Designing a minibinder against an Alphatristromavirus structural protein

A tryptophan in a loop near the start of the target chain is the landmark of this site, lying close to strands that mix greasy and positively charged side chains. The target is a structural protein from Alphatristromavirus, possibly just one domain of it, and the binder is a 73-residue helical miniprotein. Every structure and binding outcome here comes from prediction, not experiment.

Target sequence: MIRVPIVSTDWFLCGIAVYNEKGKYVKPKIETINGYIDLHEYHLKEGNYWVVYVKCVYDLFDKRIEKLVGVRYMRVWRDGSTEIIRLWIVSDVNSMPSELPDFVKQAVLELW

Starting binder: MSEFMKRLAKIFNMSDDSFEELLKTNTRREVRFAIADAIDEVFFRVYGNDPSLKEVLEQIKAEILDQFDREMQ

A model of the two together, with the target as the first chain:
């Protein structure tokens, strides 16, 4: 699981976790943080994956961190291209979509 | 879906059907955030972090989001 320190007032990637179809955590080869989702460091084989990520912004007026969590169910094709099959935005961890697998819901809670 | 919305789906690398499902299963605010995030990813991929383009790219993003807001009235 990658965590990103908060260094910007724009929205940036502050956490990401990738799981294969069977719910197993996929470790990146190099943990690189560039503020955007960058899956090439995972060297993913063709298949379907769950990607749980957090975008953050520092609210200078309230002096607090605002967070939004996204969940992607995505396909990686043999040529390395990707397609987002489904996307959810979780703005309230007490009201997560019921169709998310339990391991995805747990990943959301760990990144919240 | 309008042609504008179909173009948004392509920004996400989503089929039209997948994007319609996103619209059905999330609030307007949640989808708006996802769109802004997707635009930022495209701008980074195409233009990098060129400071001379920042103002123009932010204006383009604001106009796209304004169009989304109008379509979702």
């Amino acid at each position: 699981m990658i965590r990103v320190p908060i260094v910007s007032t724009d929205w940036f990637l502050c956490g990401i976790a990738v799981y294969n179809e069977k719910g197993k955590y996929v470790k990146p080869k190099i943990e690189t943080i560039n503020g955007y989702i960058d899956l090439h460091e995972y060297h993913l084989k063709e298949g379907n994956y769950w990607v749980v990520y957090v975008k953050c912004v520092y609210d200078l007026f309230d002096k607090r961190i605002e967070k939004l969590v996204g969940v992607r169910y995505m396909r990686v094709w043999r040529d390395g291209s990707t397609e987002i099959i489904r996307l959810w935005i979780v703005s309230d961890v007490n009201s997560m979509p019921s169709e998310l697998p339990d391991f995805v819901k747990q990943a959301v809670l760990e990144l919240w | 879906m309008s042609e504008f919305m179909k173009r948004l789906a392509k920004i996400f690398n989503m089929s039209d059907d997948s994007f319609e499902e996103l619209l059905k299963t999330n609030t307007r605010r949640e989808v708006r955030f996802a769109i802004a995030d997707a635009i930022d990813e495209v701008f980074f991929r195409v233009y990098g972090n060129d400071p001379s383009l920042k103002e123009v790219l932010e204006q383009i993003k604001a106009e796209i989001l304004d169009q989304f807001d109008r379509e979702m009235q």

Mutations are always in the binder. Each design is built on and compared with the reference, meaning the best design so far.

The first mutation is Ser18 to Gln, in helix 2, where the serine hydrogen bonds to the backbone of target Ile85. When it is modeled, the complex is strongly destabilized, and no reliable binding arrangement emerges. Glutamine can hydrogen bond too, but it is probably too long for a spot so close to the target's backbone.

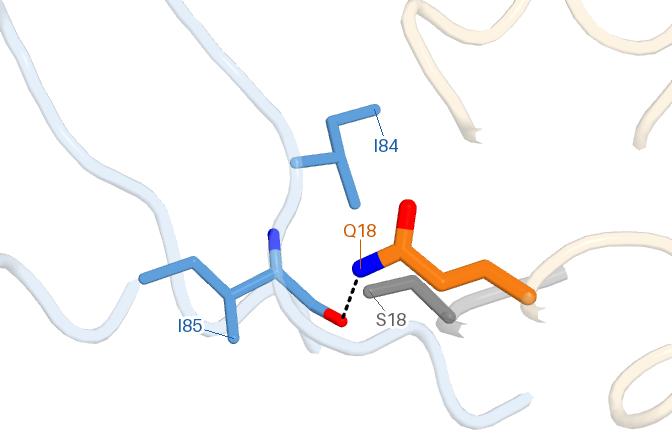
Ser18 to Gln near target Ile84 and Ile85, with the old side chain gray, the new one orange and target residues blue. These views use one predicted model apiece and draw its polar contacts as dashes; the text follows the consensus of the predictions, so the two can differ.

Let's talk about Met14 to Asn with Asn26 to Tyr, both in loops. Met14 rests against target Ile84, and Asn26 hydrogen bonds to the backbone of target Ile89. The pair is predicted to hurt binding badly, leaving the binder's placement uncertain. Losing a greasy contact or crowding the strand with a ring could each explain it.

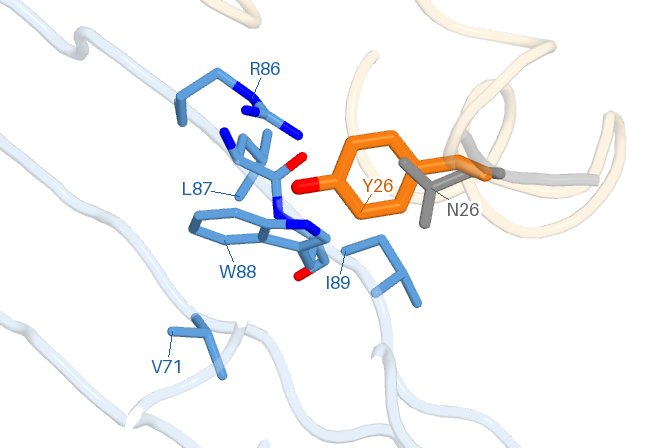
Asn26 to Tyr, overlaid on the reference pose, near target Leu87, Trp88 and Ile89.

Next come Phe33 to Met and Glu41 to Trp, in helix 3. Phe33 nestles against target Trp11, Lys55 and Leu68, while Glu41 forms a salt bridge with target Arg72. This variant is predicted to engage the target far less strongly than the reference, with no dependable docking. It gives up an aromatic contact and a charge pair together, so I can't divide the blame.

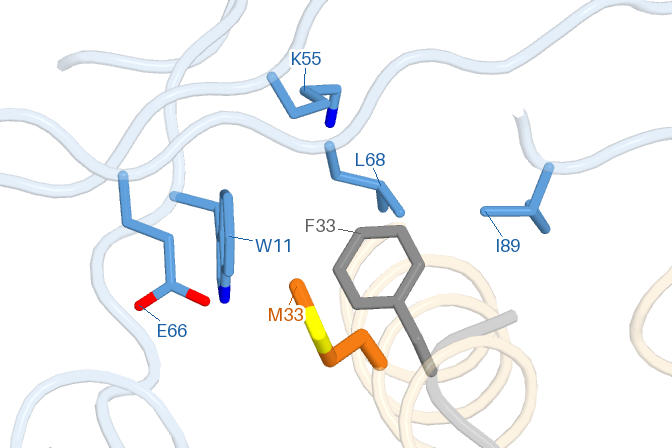
Phe33 to Met among target Trp11, Lys55 and Leu68.

Now take Phe12 to Glu, Ser18 to Asn and Glu21 to Asp. Phe12, in helix 1, touches target Leu87, Ser18 bonds to the target's backbone, and Glu21 pairs with target Arg86. Modeling suggests a large loss of affinity, without a trustworthy complex to inspect. A charge beside leucine, a bulkier residue at 18 and a shorter acid are all plausible causes.

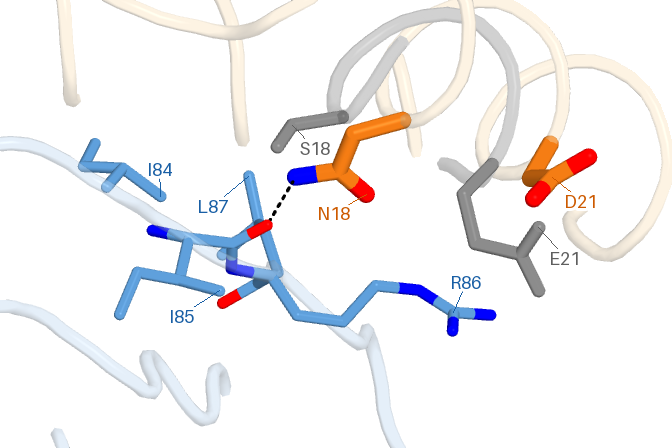
Ser18 to Asn and Glu21 to Asp along target Ile84 through Leu87.

Another design combines Met14 to Ile, Glu30 to Trp and Ala34 to Val. Met14 contacts target Ile84. In helix 3, Glu30 and Ala34 both lie against target Ile89, and Glu30 hydrogen bonds to target Ser91. The modeled complex is greatly destabilized and its geometry is unclear. The added bulk may not fit around that isoleucine, though no mutation is tested alone.

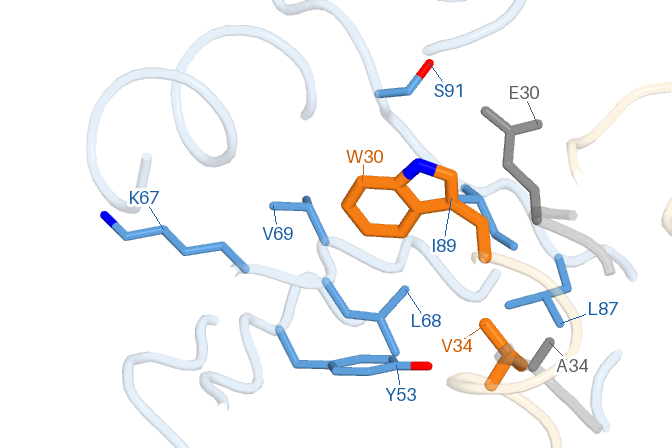
Glu30 to Trp and Ala34 to Val near target Leu68, Ile89 and Ser91.

Consider Asn13 to Leu, Leu22 to Val and Phe44 to Asn. Asn13, in a loop, makes a backbone-to-backbone hydrogen bond with target Ile84. Leu22 in helix 2 contacts target Leu87, and Phe44 in helix 3 contacts target Tyr36. Predicted binding suffers severely, and no convincing pose is found. The smaller side chains may leave gaps, or leucine may disfavor the loop's shape.

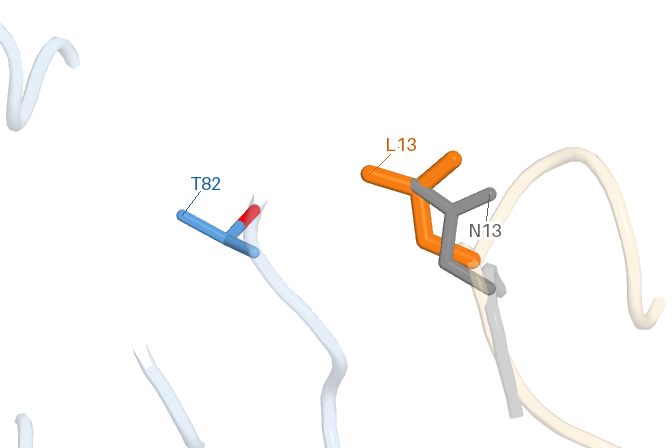
Asn13 to Leu beside target Thr82.

Asp37 to Glu lengthens a helix 3 acid that leans on target Lys55 and forms a salt bridge with it. This variant is predicted to engage the target far more strongly than the reference. Glu37 keeps that bridge, adds one to target Arg72, and both packs against and hydrogen bonds to target Tyr53. Elsewhere, binder Met14 picks up target Leu87. The extra methylene apparently lets the carboxylate reach the whole cluster. This becomes the reference.

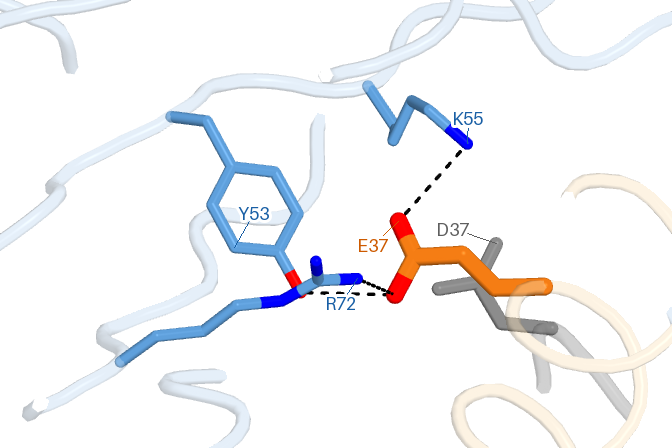
Asp37 to Glu with target Tyr53, Lys55 and Arg72.

Arg32 to His and Glu41 to Lys both fall in helix 3. Arg32 has no persistent target contact, whereas Glu41 pairs with target Arg72. Modeling suggests that the binder loses much of its affinity and has no well-defined pose. I suspect the charge reversal beside the arginine, although the histidine could contribute.

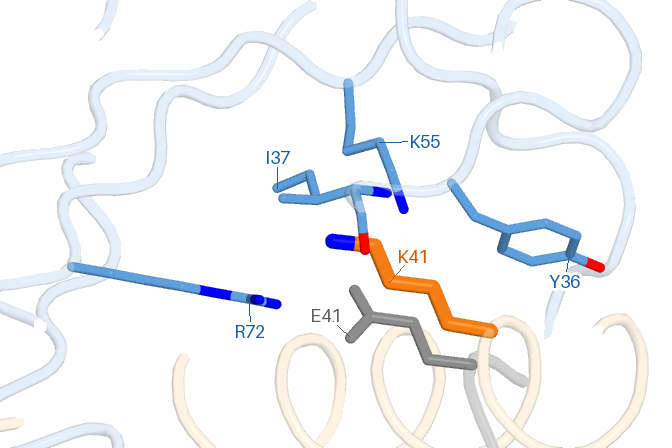
Glu41 to Lys, overlaid on the reference pose, near target Tyr36, Lys55 and Arg72.

Then we have Asp17 to Glu, Glu21 to Phe and Phe44 to His. Asp17, in helix 2, makes no lasting contact, Glu21 pairs with target Arg86, and Phe44 now touches target Asn34 and Tyr36. When these are modeled, the complex is stabilized. Glu17 takes over the salt bridge to Arg86, while Phe21 lies against that arginine and target Trp88. His44 keeps the old ring's contacts and adds a hydrogen bond to target Asn34, and binder Ser18 gains one to Arg86. Any of these could help, and all three mutations enter the reference.

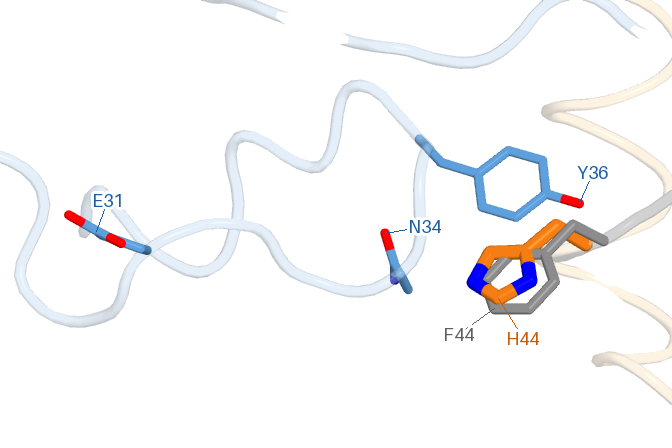
Phe44 to His near target Glu31, Asn34 and Tyr36.

Let's look at Asp40 to Glu with Asp66 to Ala. Asp40, in helix 3, only grazes target Tyr36, and Asp66, in helix 4, has no regular partner on the target. The pair is predicted to help binding. Neither new residue holds a target contact, so the interface doesn't explain the gain, though both are better helix formers than aspartate. Both are carried forward.

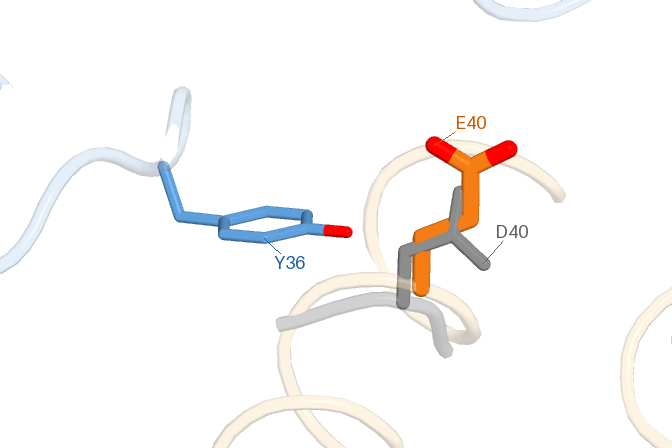
Asp40 to Glu near target Tyr36.

Asn26 to Phe replaces a loop residue that now hydrogen bonds to the backbone of target Leu87 and Ile89. The variant is expected to engage the target far more weakly than the reference, with no credible docking. A phenyl ring cannot supply an amide's hydrogen bonds and needs more room, which may also apply to the earlier tyrosine.

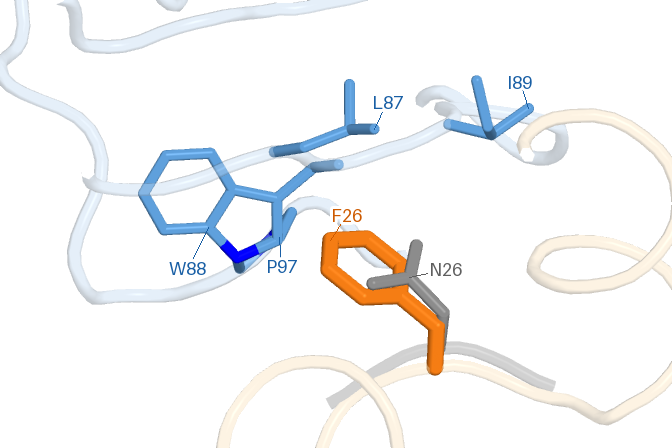
Asn26 to Phe, overlaid on the reference pose, near target Leu87, Trp88 and Ile89.

Glu37 to Gln removes the charge from the side chain that meets target Tyr53, Lys55 and Arg72. Modeling suggests that the binder loses affinity. Gln37 is left with a hydrogen bond to Lys55. Since the two side chains are about the same size, the charge seems to matter as well as the reach.

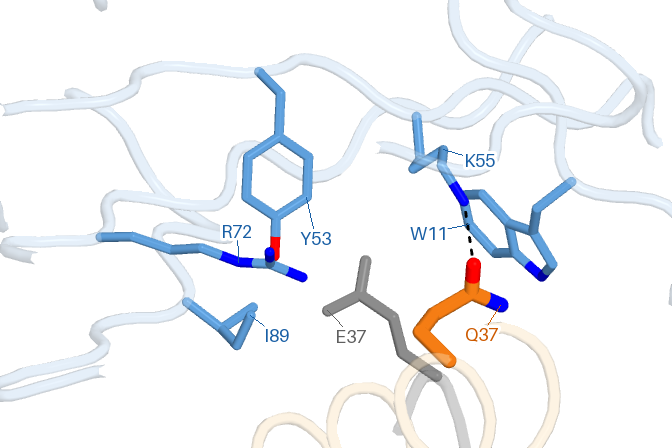
Glu37 to Gln near target Tyr53, Lys55 and Arg72.

Met14 to Ile is next paired with Asn26 to Phe. Met14 lies across target Ile84 and Leu87, and Asn26 holds the target's backbone. The modeled complex is heavily destabilized, with no settled arrangement. Phe26 does that by itself, so we learn little about Ile14 except that it offers no rescue.

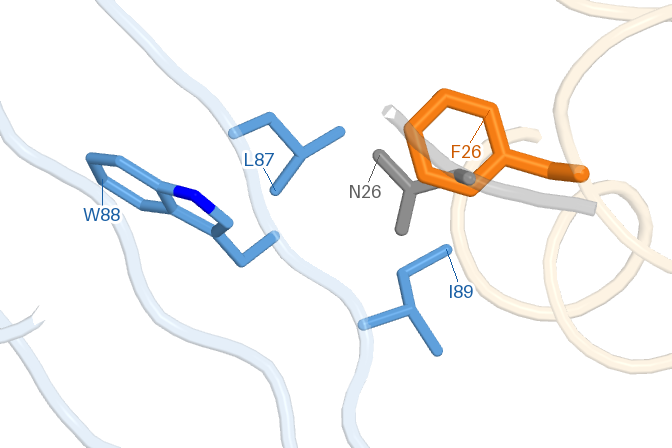
Asn26 to Phe beside target Leu87, Trp88 and Ile89.

What about Phe21 to Glu, which swaps the ring lying on target Arg86 and Trp88 for the original acid? Predicted binding is essentially unchanged. Glu21 loses the tryptophan but regains its salt bridge with the arginine, apparently an even trade. That suggests the earlier three-mutation gain owes more to Glu17 or His44. The reference keeps Phe21.

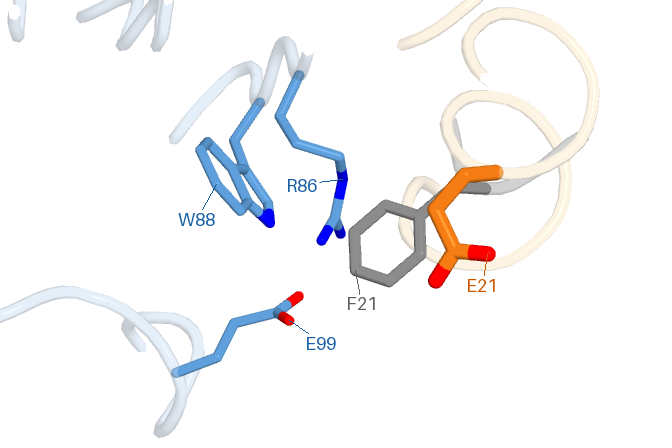
Phe21 to Glu near target Arg86, Trp88 and Glu99.

Glu37 to Leu puts a hydrocarbon where the acid meets target Tyr53, Lys55 and Arg72. This variant is predicted to engage the target far less strongly than the reference. Leu37 settles against target Trp11, Lys55 and Leu68 instead. Binder Ser18 also loses its packing on target Ile85, and binder Asn26 its bond to target Leu87. The greasy contacts seem a poor substitute for the charged network.

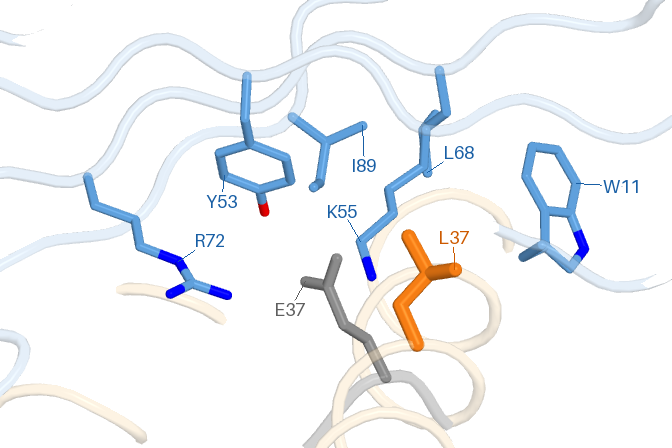
Glu37 to Leu among target Trp11, Tyr53, Lys55, Leu68 and Arg72.

Now take Phe33 to Met, Glu40 to Asp and Glu41 to Ile. Phe33 contacts target Trp11, Lys55, Leu68 and Ile89, Glu40 has no stable partner, and Glu41 touches target Tyr36 and pairs with target Arg72. Modeling suggests a large drop in affinity. Met33 retains only Trp11 and Leu68, Asp40 rests on Tyr36, and Ile41 merely brushes Tyr36 and Lys55. Binder Ser18 and Asn26 lose the same contacts as with Leu37. Thinner packing and the missing salt bridge are the likely causes, but they can't be separated.

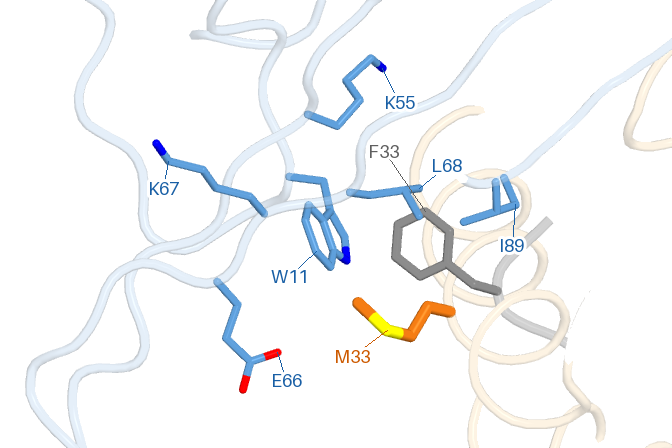
Phe33 to Met near target Trp11, Lys55, Leu68 and Ile89.

The best design overall carries Asp17 to Glu, Glu21 to Phe, Asp37 to Glu, Asp40 to Glu, Phe44 to His and Asp66 to Ala. It is predicted to bind far better than the start, with a confidently modeled interface. The Glu17 salt bridge and His44 hydrogen bond don't persist in this model, so treat them cautiously.

Final binder: MSEFMKRLAKIFNMSDESFEFLLKTNTRREVRFAIAEAIEEVFHRVYGNDPSLKEVLEQIKAEILAQFDREMQ

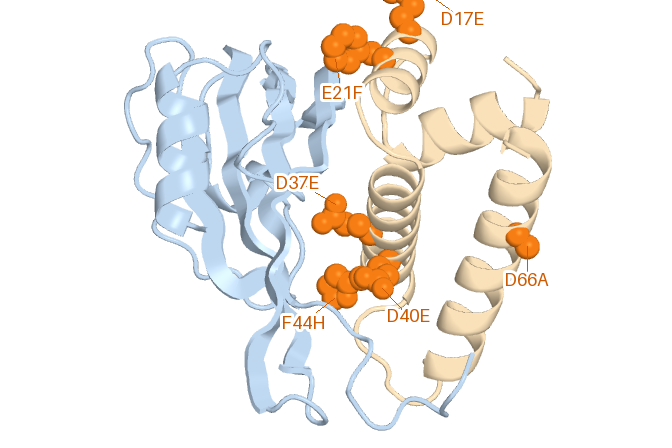
The final complex, with the target pale blue, the binder pale orange and the mutated side chains as orange spheres.

So what does this target want? Most clearly, the predictions favor glutamate at binder position 37, long enough and suitably charged for target Tyr53, Lys55 and Arg72. Avoid shortening it, neutralizing it or making it greasy. They also favor compact polar residues, Ser18 and Asn26, against the backbone of the target strand from Ile85 to Ile89, so avoid glutamine at 18 and rings at 26. Position 21 accepts either phenylalanine or glutamate beside target Arg86.

The remaining preferences rest on combined mutations and are less certain. The models favor keeping binder Phe33 against target Trp11 and Leu68, and an acid at 41 for target Arg72. A ring at 44 suits target Tyr36. Binder Phe12, Met14 and Leu22 provide hydrophobic cover for target Leu87, while Glu30 and a small Ala34 fit against target Ile89, where extra bulk looks risky.